The target is a MarR family transcriptional regulator from Actinomycetes: MELCGRIQRLARVIDKSVKASAAAHGVEHGEFDVLTTLQRSGPPYALTAGAFLKASMVTSGAITNRIDRMEAKGLVERVRDTADRRTIKIRLTDHGHEVTCAAFADHLANYARLLADVDRDLVAQTAAGLRQILETLGDTGIGVTAARIGPRGPAPAAPPGPRNDPPREPNYAPGERRRAPPALTPHS

The starting design was a 63-residue minibinder: PLSEEEKKKKLKEYMKKFFEDDDFDDDYMRIFENFSPKTFRVVGKAFFKAIGEKELAKLYDKR

Modelled complex:
Amino acid sequence: MELCGRIQRLARVIDKSVKASAAAHGVEHGEFDVLTTLQRSGPPYALTAGAFLKASMVTSGAITNRIDRMEAKGLVERVRDTADRRTIKIRLTDHGHEVTCAAFADHLANYARLLADVDRDLVAQTAAGLRQILETLGDTGIGVTAARIGPRGPAPAAPPGPRNDPPREPNYAPGERRRAPPALTPHS
Amino acid sequence: PLSEEEKKKKLKEYMKKFFEDDDFDDDYMRIFENFSPKTFRVVGKAFFKAIGEKELAKLYDKR
Repeated sequence: MELCGRIQRLARVIDKSVKASAAAHGVEHGEFDVLTTLQRSGPPYALTAGAFLKASMVTSGAITNRIDRMEAKGLVERVRDTADRRTIKIRLTDHGHEVTCAAFADHLANYARLLADVDRDLVAQTAAGLRQILETLGDTGIGVTAARIGPRGPAPAAPPGPRNDPPREPNYAPGERRRAPPALTPHS
Repeated sequence: PLSEEEKKKKLKEYMKKFFEDDDFDDDYMRIFENFSPKTFRVVGKAFFKAIGEKELAKLYDKR
């Protein structure tokens, strides 16, 4: 009980710090997920809504509202796919790219600051212990499987309406599918 | 002077050591591989500054 409680409290400390860092750039936590997902997709930093939904495991209704707010902030834009004019992609604007860069830099700096005063041997021992625990629970550490343990709550119902599954487009290279959800590393 | 690839490699090496994260290549490097050179410099400068490596942070200044 003590171990699991301490892990959960540490996760909340990290999450609070990440939310504060994102907010300093006018970015809500869920909006930061959109920005980093588009950044990871590579130039031209554009994904169909369907491809994005598969990468982020959220309902189409939740992501649509989020995209609307981000478009109003000038962070992303909807563009037509040149290969299929019926397909709409969500793309980072130049401003969105700059905000993503600044927010991600602060995200990494926040991680570094959280650990800067922690004894290096303690960090190494804790990381090794957490790795062994996760491996025992089915996370091998190589080709992390944390995404396969997804949220335990009721899955959000897809909104009633047409399903627009995009053409089969990989979110990432095949070996990275297990890391498309933030598993262990970029949650701060 | 270091090339852009050498700066990326140096940043990766320091972050891996600092975070004690053997999976660092898979998670963070994927993100970095898709960053523009400008973005990569901003990230590298912020990291080295945060860990107190002010001279290393200067390697990532815009020139």

The site centred on a largely hydrophobic helical stretch of the target, from C101 to R120. Binder helix 1 laid M15, F18 and F19 against target L108, Y111, A112, L115 and R120. Binder helix 2 and the following loop covered target R40, F104 and L108, while helix 3 ran from target C101 to R113. All structures and outcomes here were computed, and none was checked by experiment.

## Design 1: T39->Q

With T39->Q in binder helix 3, the design ranked far higher than the start, and the mutation was carried forward. Both side chains rested on target C101, so the local contact explained little. The pose shifted, however, and target R120 gained a salt bridge with binder E20 and a hydrogen bond to the backbone of binder K17. The longer side chain may have helped by reseating the binder.

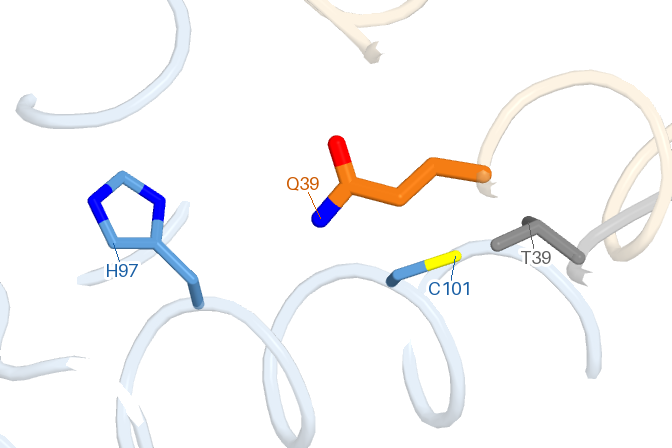
T39->Q near target H97 and C101, with the old side chain gray, the new one orange and target residues blue. The close-ups each come from a single predicted structure, whose polar contacts are dashed; the text counts only contacts that most of the models share.

## Design 2: F18->M and N34->Y

Combining F18->M with N34->Y reduced predicted binding relative to design 1. In helix 1, binder F18 had covered target A112, L115, A116 and R120, whereas methionine only grazed A112. In helix 2, tyrosine kept the backbone hydrogen bonds to target Q39 and Y45 but exchanged asparagine's side-chain bonds for packing around target G42 and P43. Losing the F18 ring was a plausible cause, though neither mutation was tested alone.

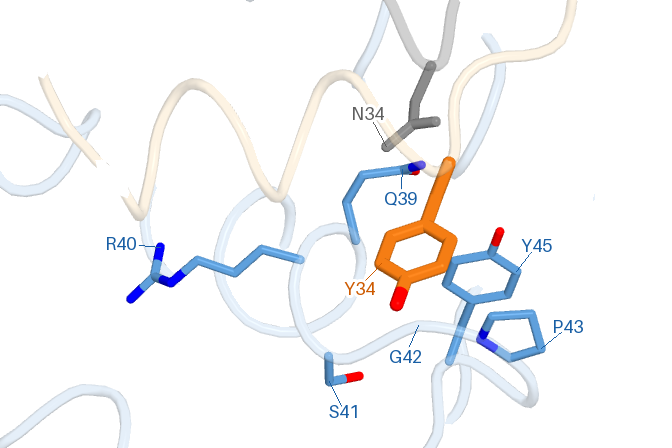
N34->Y beside target Q39, R40, G42, P43 and Y45.

## Design 3: Y28->K

Y28->K in helix 2 was predicted to be neutral, and design 1 stayed the best design so far. The tyrosine had lain against target F104 and L108 and hydrogen-bonded to H107, while lysine found no lasting partner. In the shifted pose, binder F19 and F47 reached target L108 and binder D22 paired with target R131, which may have compensated.

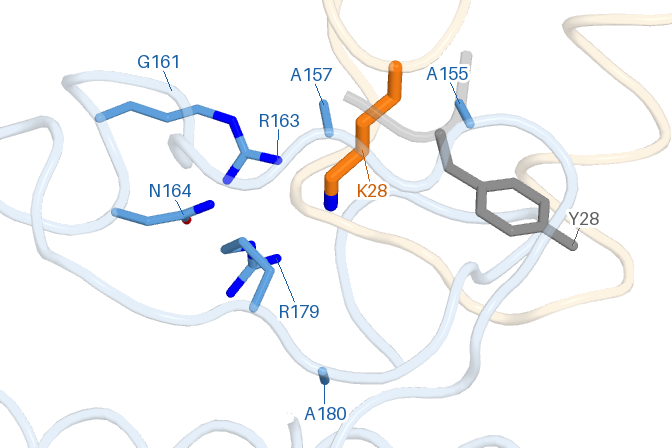
Y28->K with target residues including A155, A157, R163 and R179.

## Design 4: F19->N and A50->G

The design carrying F19->N and A50->G ranked far worse. Binder F19 had nestled against target Y111, A112 and L115, and asparagine made no stable contact. In helix 3, glycine loosened alanine's contact with target A109. Both mutations removed nonpolar surface, and the lost ring probably mattered more, although the pair could not establish that.

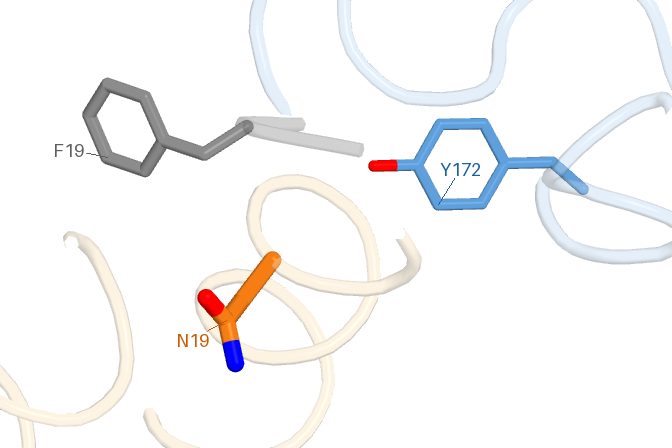
F19->N with target Y172, the old binder overlaid on the new pose.

## Design 5: F18->D

F18->D was predicted to be strongly deleterious. Aspartate only brushed target R120, abandoning the ring's contacts with A112, L115 and A116, and neighbouring binder F19 came away from target A112 and L115. Even with an arginine nearby, a short carboxylate appeared poorly suited to this nonpolar patch.

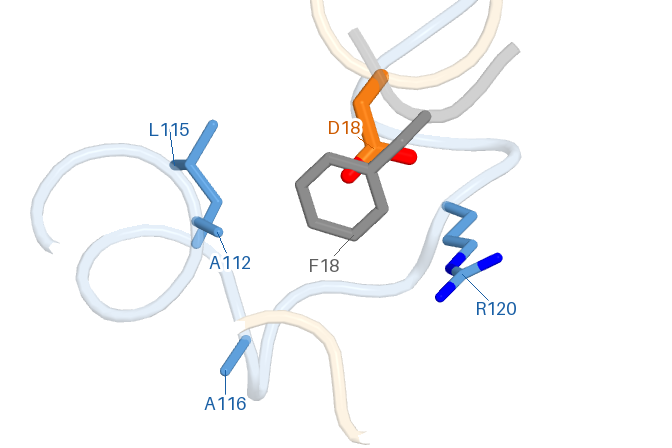
F18->D facing target A112, L115, A116 and R120.

## Design 6: D25->V and K62->P

Together, D25->V and K62->P improved predicted binding, and both were kept. Neither position, in helix 2 and the terminal loop respectively, held a steady target contact before or after, so the effect was presumably indirect. The binder resettled with its F19 and F47 on target L108 and its F24 on target Y111, while its K17 and E20 released target R120. The added hydrophobic packing may have outweighed those polar losses.

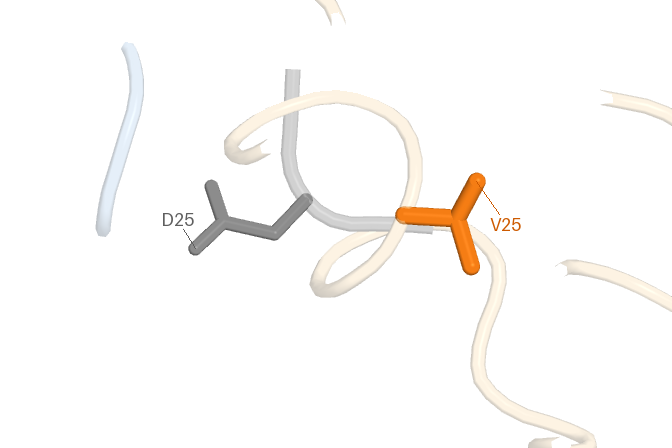
D25->V, the old binder overlaid on the new pose, with no target residue close enough to draw.

## Design 7: Y28->Q and N34->I

Y28->Q with N34->I ranked far below design 6. Glutamine merely skimmed target F104, losing the tyrosine's hydrogen bond to H107 and its packing on H107 and L108. Isoleucine lay against target Q39 and R40 but lost the backbone hydrogen bond to Y45, and the salt bridge from binder D27 to target R40 broke. Since Y28 had been replaceable in an earlier background, I would not blame its loss alone.

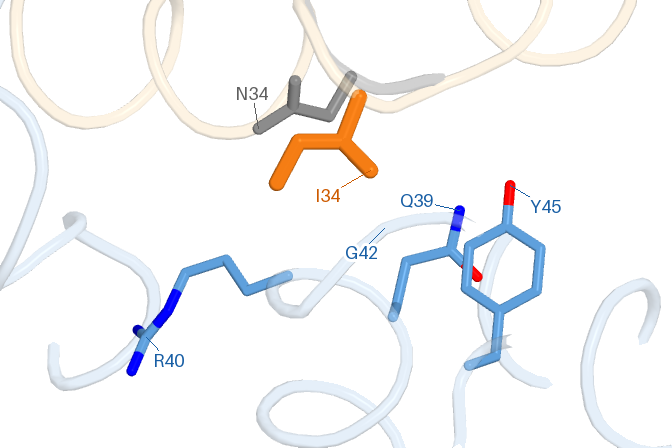
N34->I near target Q39, R40, G42 and Y45, the old binder overlaid on the new pose.

## Design 8: V42->I and A46->I

The helix 3 mutations V42->I and A46->I lowered the ranking. Binder position 42 lost its marginal contact with target A105, and position 46 moved from target A105 to A109 as the pose shifted. Alanine lets helices approach closely, so the added bulk may have disturbed their fit.

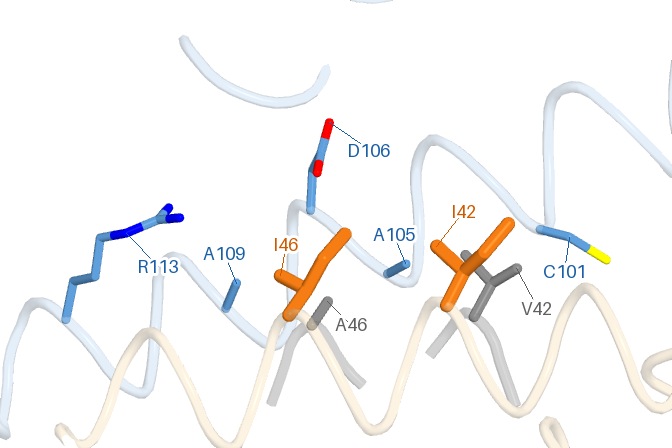
A46->I and V42->I opposite target C101, A105, D106, A109 and R113.

## Design 9: F40->Q and V42->K

F40->Q and V42->K, also in helix 3, ranked better than design 6 and were carried forward. Neither new residue engaged the target steadily, and of the old pair only valine had grazed target A105. Elsewhere, binder I31 gained contacts with target T36 and Q39, and binder N34 bonded to the backbone of target R40. Polar residues may suit these positions outside the interface, but the contacts gave no direct explanation.

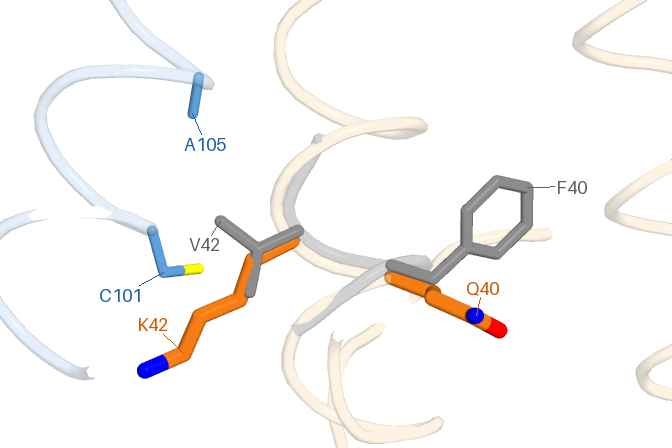
V42->K and F40->Q with target C101 and A105.

## Design 10: R30->Q and I31->Q

With R30->Q and I31->Q in helix 2, predicted binding fell below that of design 9. The first mutation removed a positive charge close to target R40, which should relieve repulsion. The second kept contact with target R40 and F104 but gave up T36 and Q39. Losing isoleucine's packing probably cost more than any electrostatic relief returned.

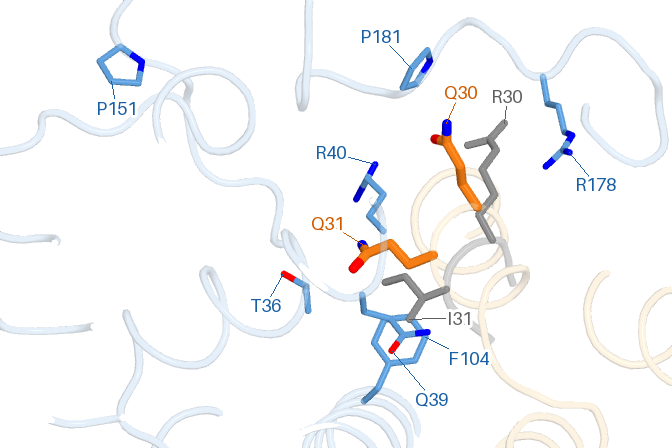
I31->Q and R30->Q near target T36, Q39, R40 and F104.

## Design 11: K42->V

The reversion K42->V left the ranking about the same, so lysine stayed. Valine touched target C101, where lysine had no steady partner, to no evident benefit. This pointed to F40->Q as the likelier source of the gain in design 9.

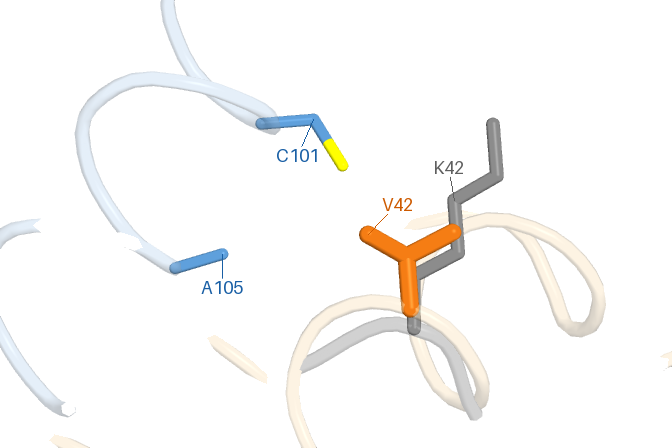
K42->V beside target C101 and A105.

## Design 12: I31->S

On its own, I31->S ranked lower. Isoleucine had spanned target T36, Q39, R40 and F104. Serine retained only the F104 packing, though its backbone bonded to target Q39, and binder Y28 lost its hold on target H107. As in design 10, a polar residue seemed to fill this space less well.

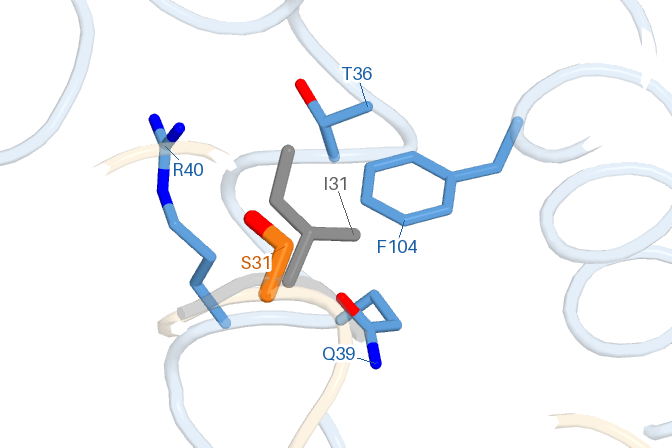
I31->S among target T36, Q39, R40 and F104.

## Design 13: I31->L and F35->R

Pairing I31->L with F35->R greatly reduced predicted binding. Leucine kept target Q39 and F104 but lost T36 and R40. Binder F35, in the loop after helix 2, had sat against target Q39, T100, C101 and F104, and arginine replaced all of this with a hydrogen bond to target H97. Putting a charge in place of that ring was the likelier problem, though leucine's different branching may have contributed.

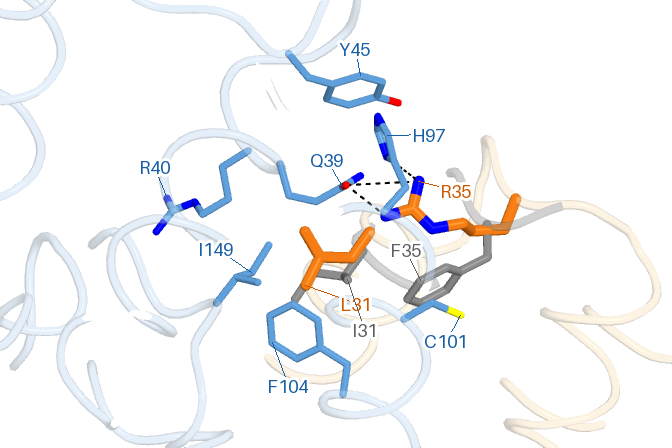
I31->L and F35->R near target Q39, R40, H97, C101 and F104.

## Design 14: N34->H

N34->H was predicted to be neutral and was not adopted. Histidine preserved the backbone hydrogen bonds to target Q39 and Y45 and, like asparagine, bonded to the backbone of target R40. Its polar ring apparently did much of the amide's job.

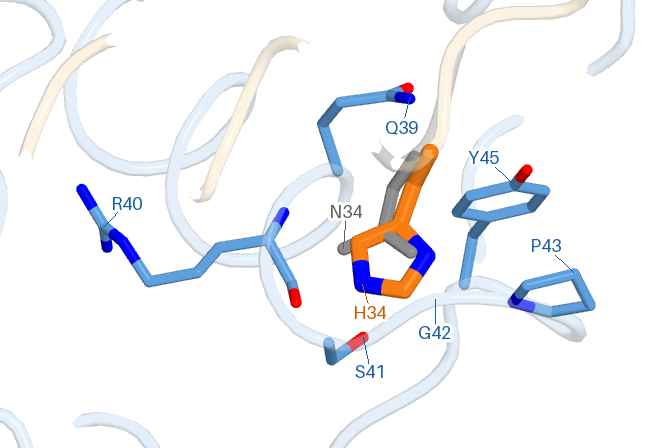
N34->H beside target Q39, R40, G42 and Y45.

## Design 15: F19->L and Q39->F

The binder mutations F19->L and Q39->F ranked far worse than the best design so far. Binder F19 had reached target L108, Y111, A112 and L115, while leucine scarcely met Y111. The new binder F39 added target H97 and E98 to the existing C101 contact, but binder M15, F18 and A46 all lost packing. Hydrophobicity alone may be insufficient at position 19, although the ring at 39 could also have displaced the binder.

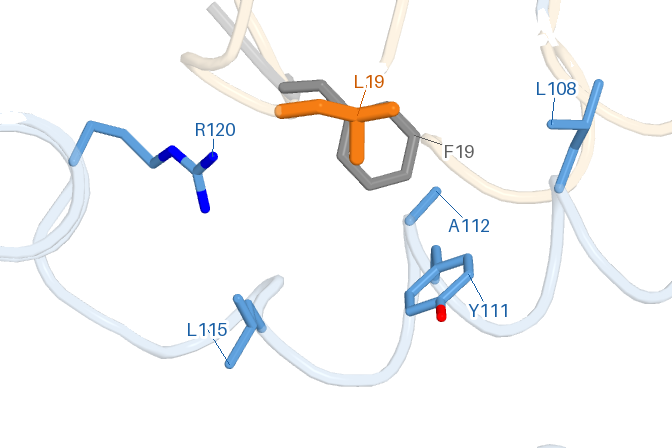
F19->L facing target L108, Y111, A112, L115 and R120.

## Design 16: K54->E

K54->E in helix 4 left predicted binding essentially unchanged and was not kept. Neither side chain made a lasting target contact, which probably explains why reversing the charge mattered so little.

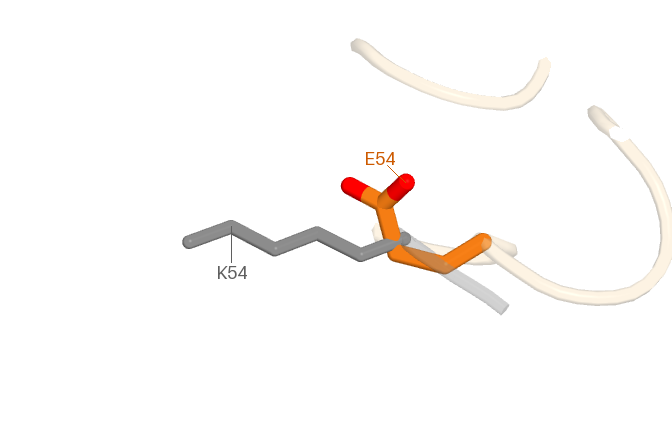
K54->E, with no target residue close enough to draw.

## The resulting binder

Design 9 was the best overall. It carried T39->Q, D25->V, K62->P, F40->Q and V42->K, ranked far above the start and had a confidently predicted interface.

Its sequence was: PLSEEEKKKKLKEYMKKFFEDDDFVDDYMRIFENFSPKQQRKVGKAFFKAIGEKELAKLYDPR

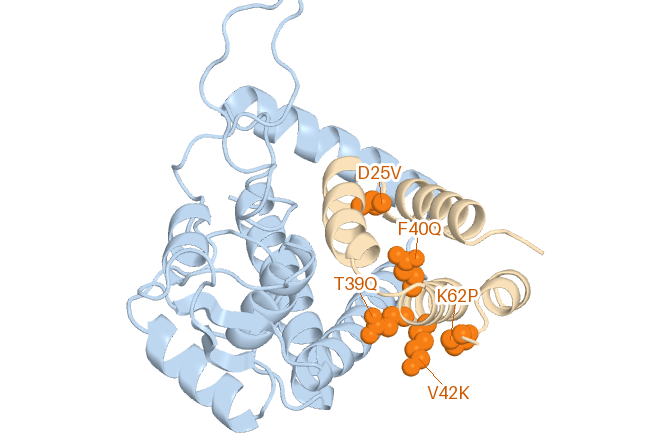
The whole final complex, with the target pale blue, the binder pale orange and side chains that differ from the start as orange spheres.

The predictions favored a broad hydrophobic face on the binder: phenylalanines at 18 and 19 over the target patch around Y111, A112 and L115, isoleucine at 31 between target T36, Q39, R40 and F104, and probably phenylalanine at 35 against target C101 and F104. Single mutations supported positions 18 and 31, whereas the case for 19 and 35 rested on pairs.

Around that face, they favored asparagine or histidine at binder 34 to hydrogen-bond with the target backbone, glutamine over threonine at binder 39, and probably glutamine at 40 and alanine at 46. Binder Y28 fitted against target H107 but was replaceable in one background, and binder positions 42 and 54 tolerated single changes. The substitutions to avoid, by these predictions, were smaller, polar or charged residues at the hydrophobic anchors and, more tentatively, extra bulk where helix 3 met target A105.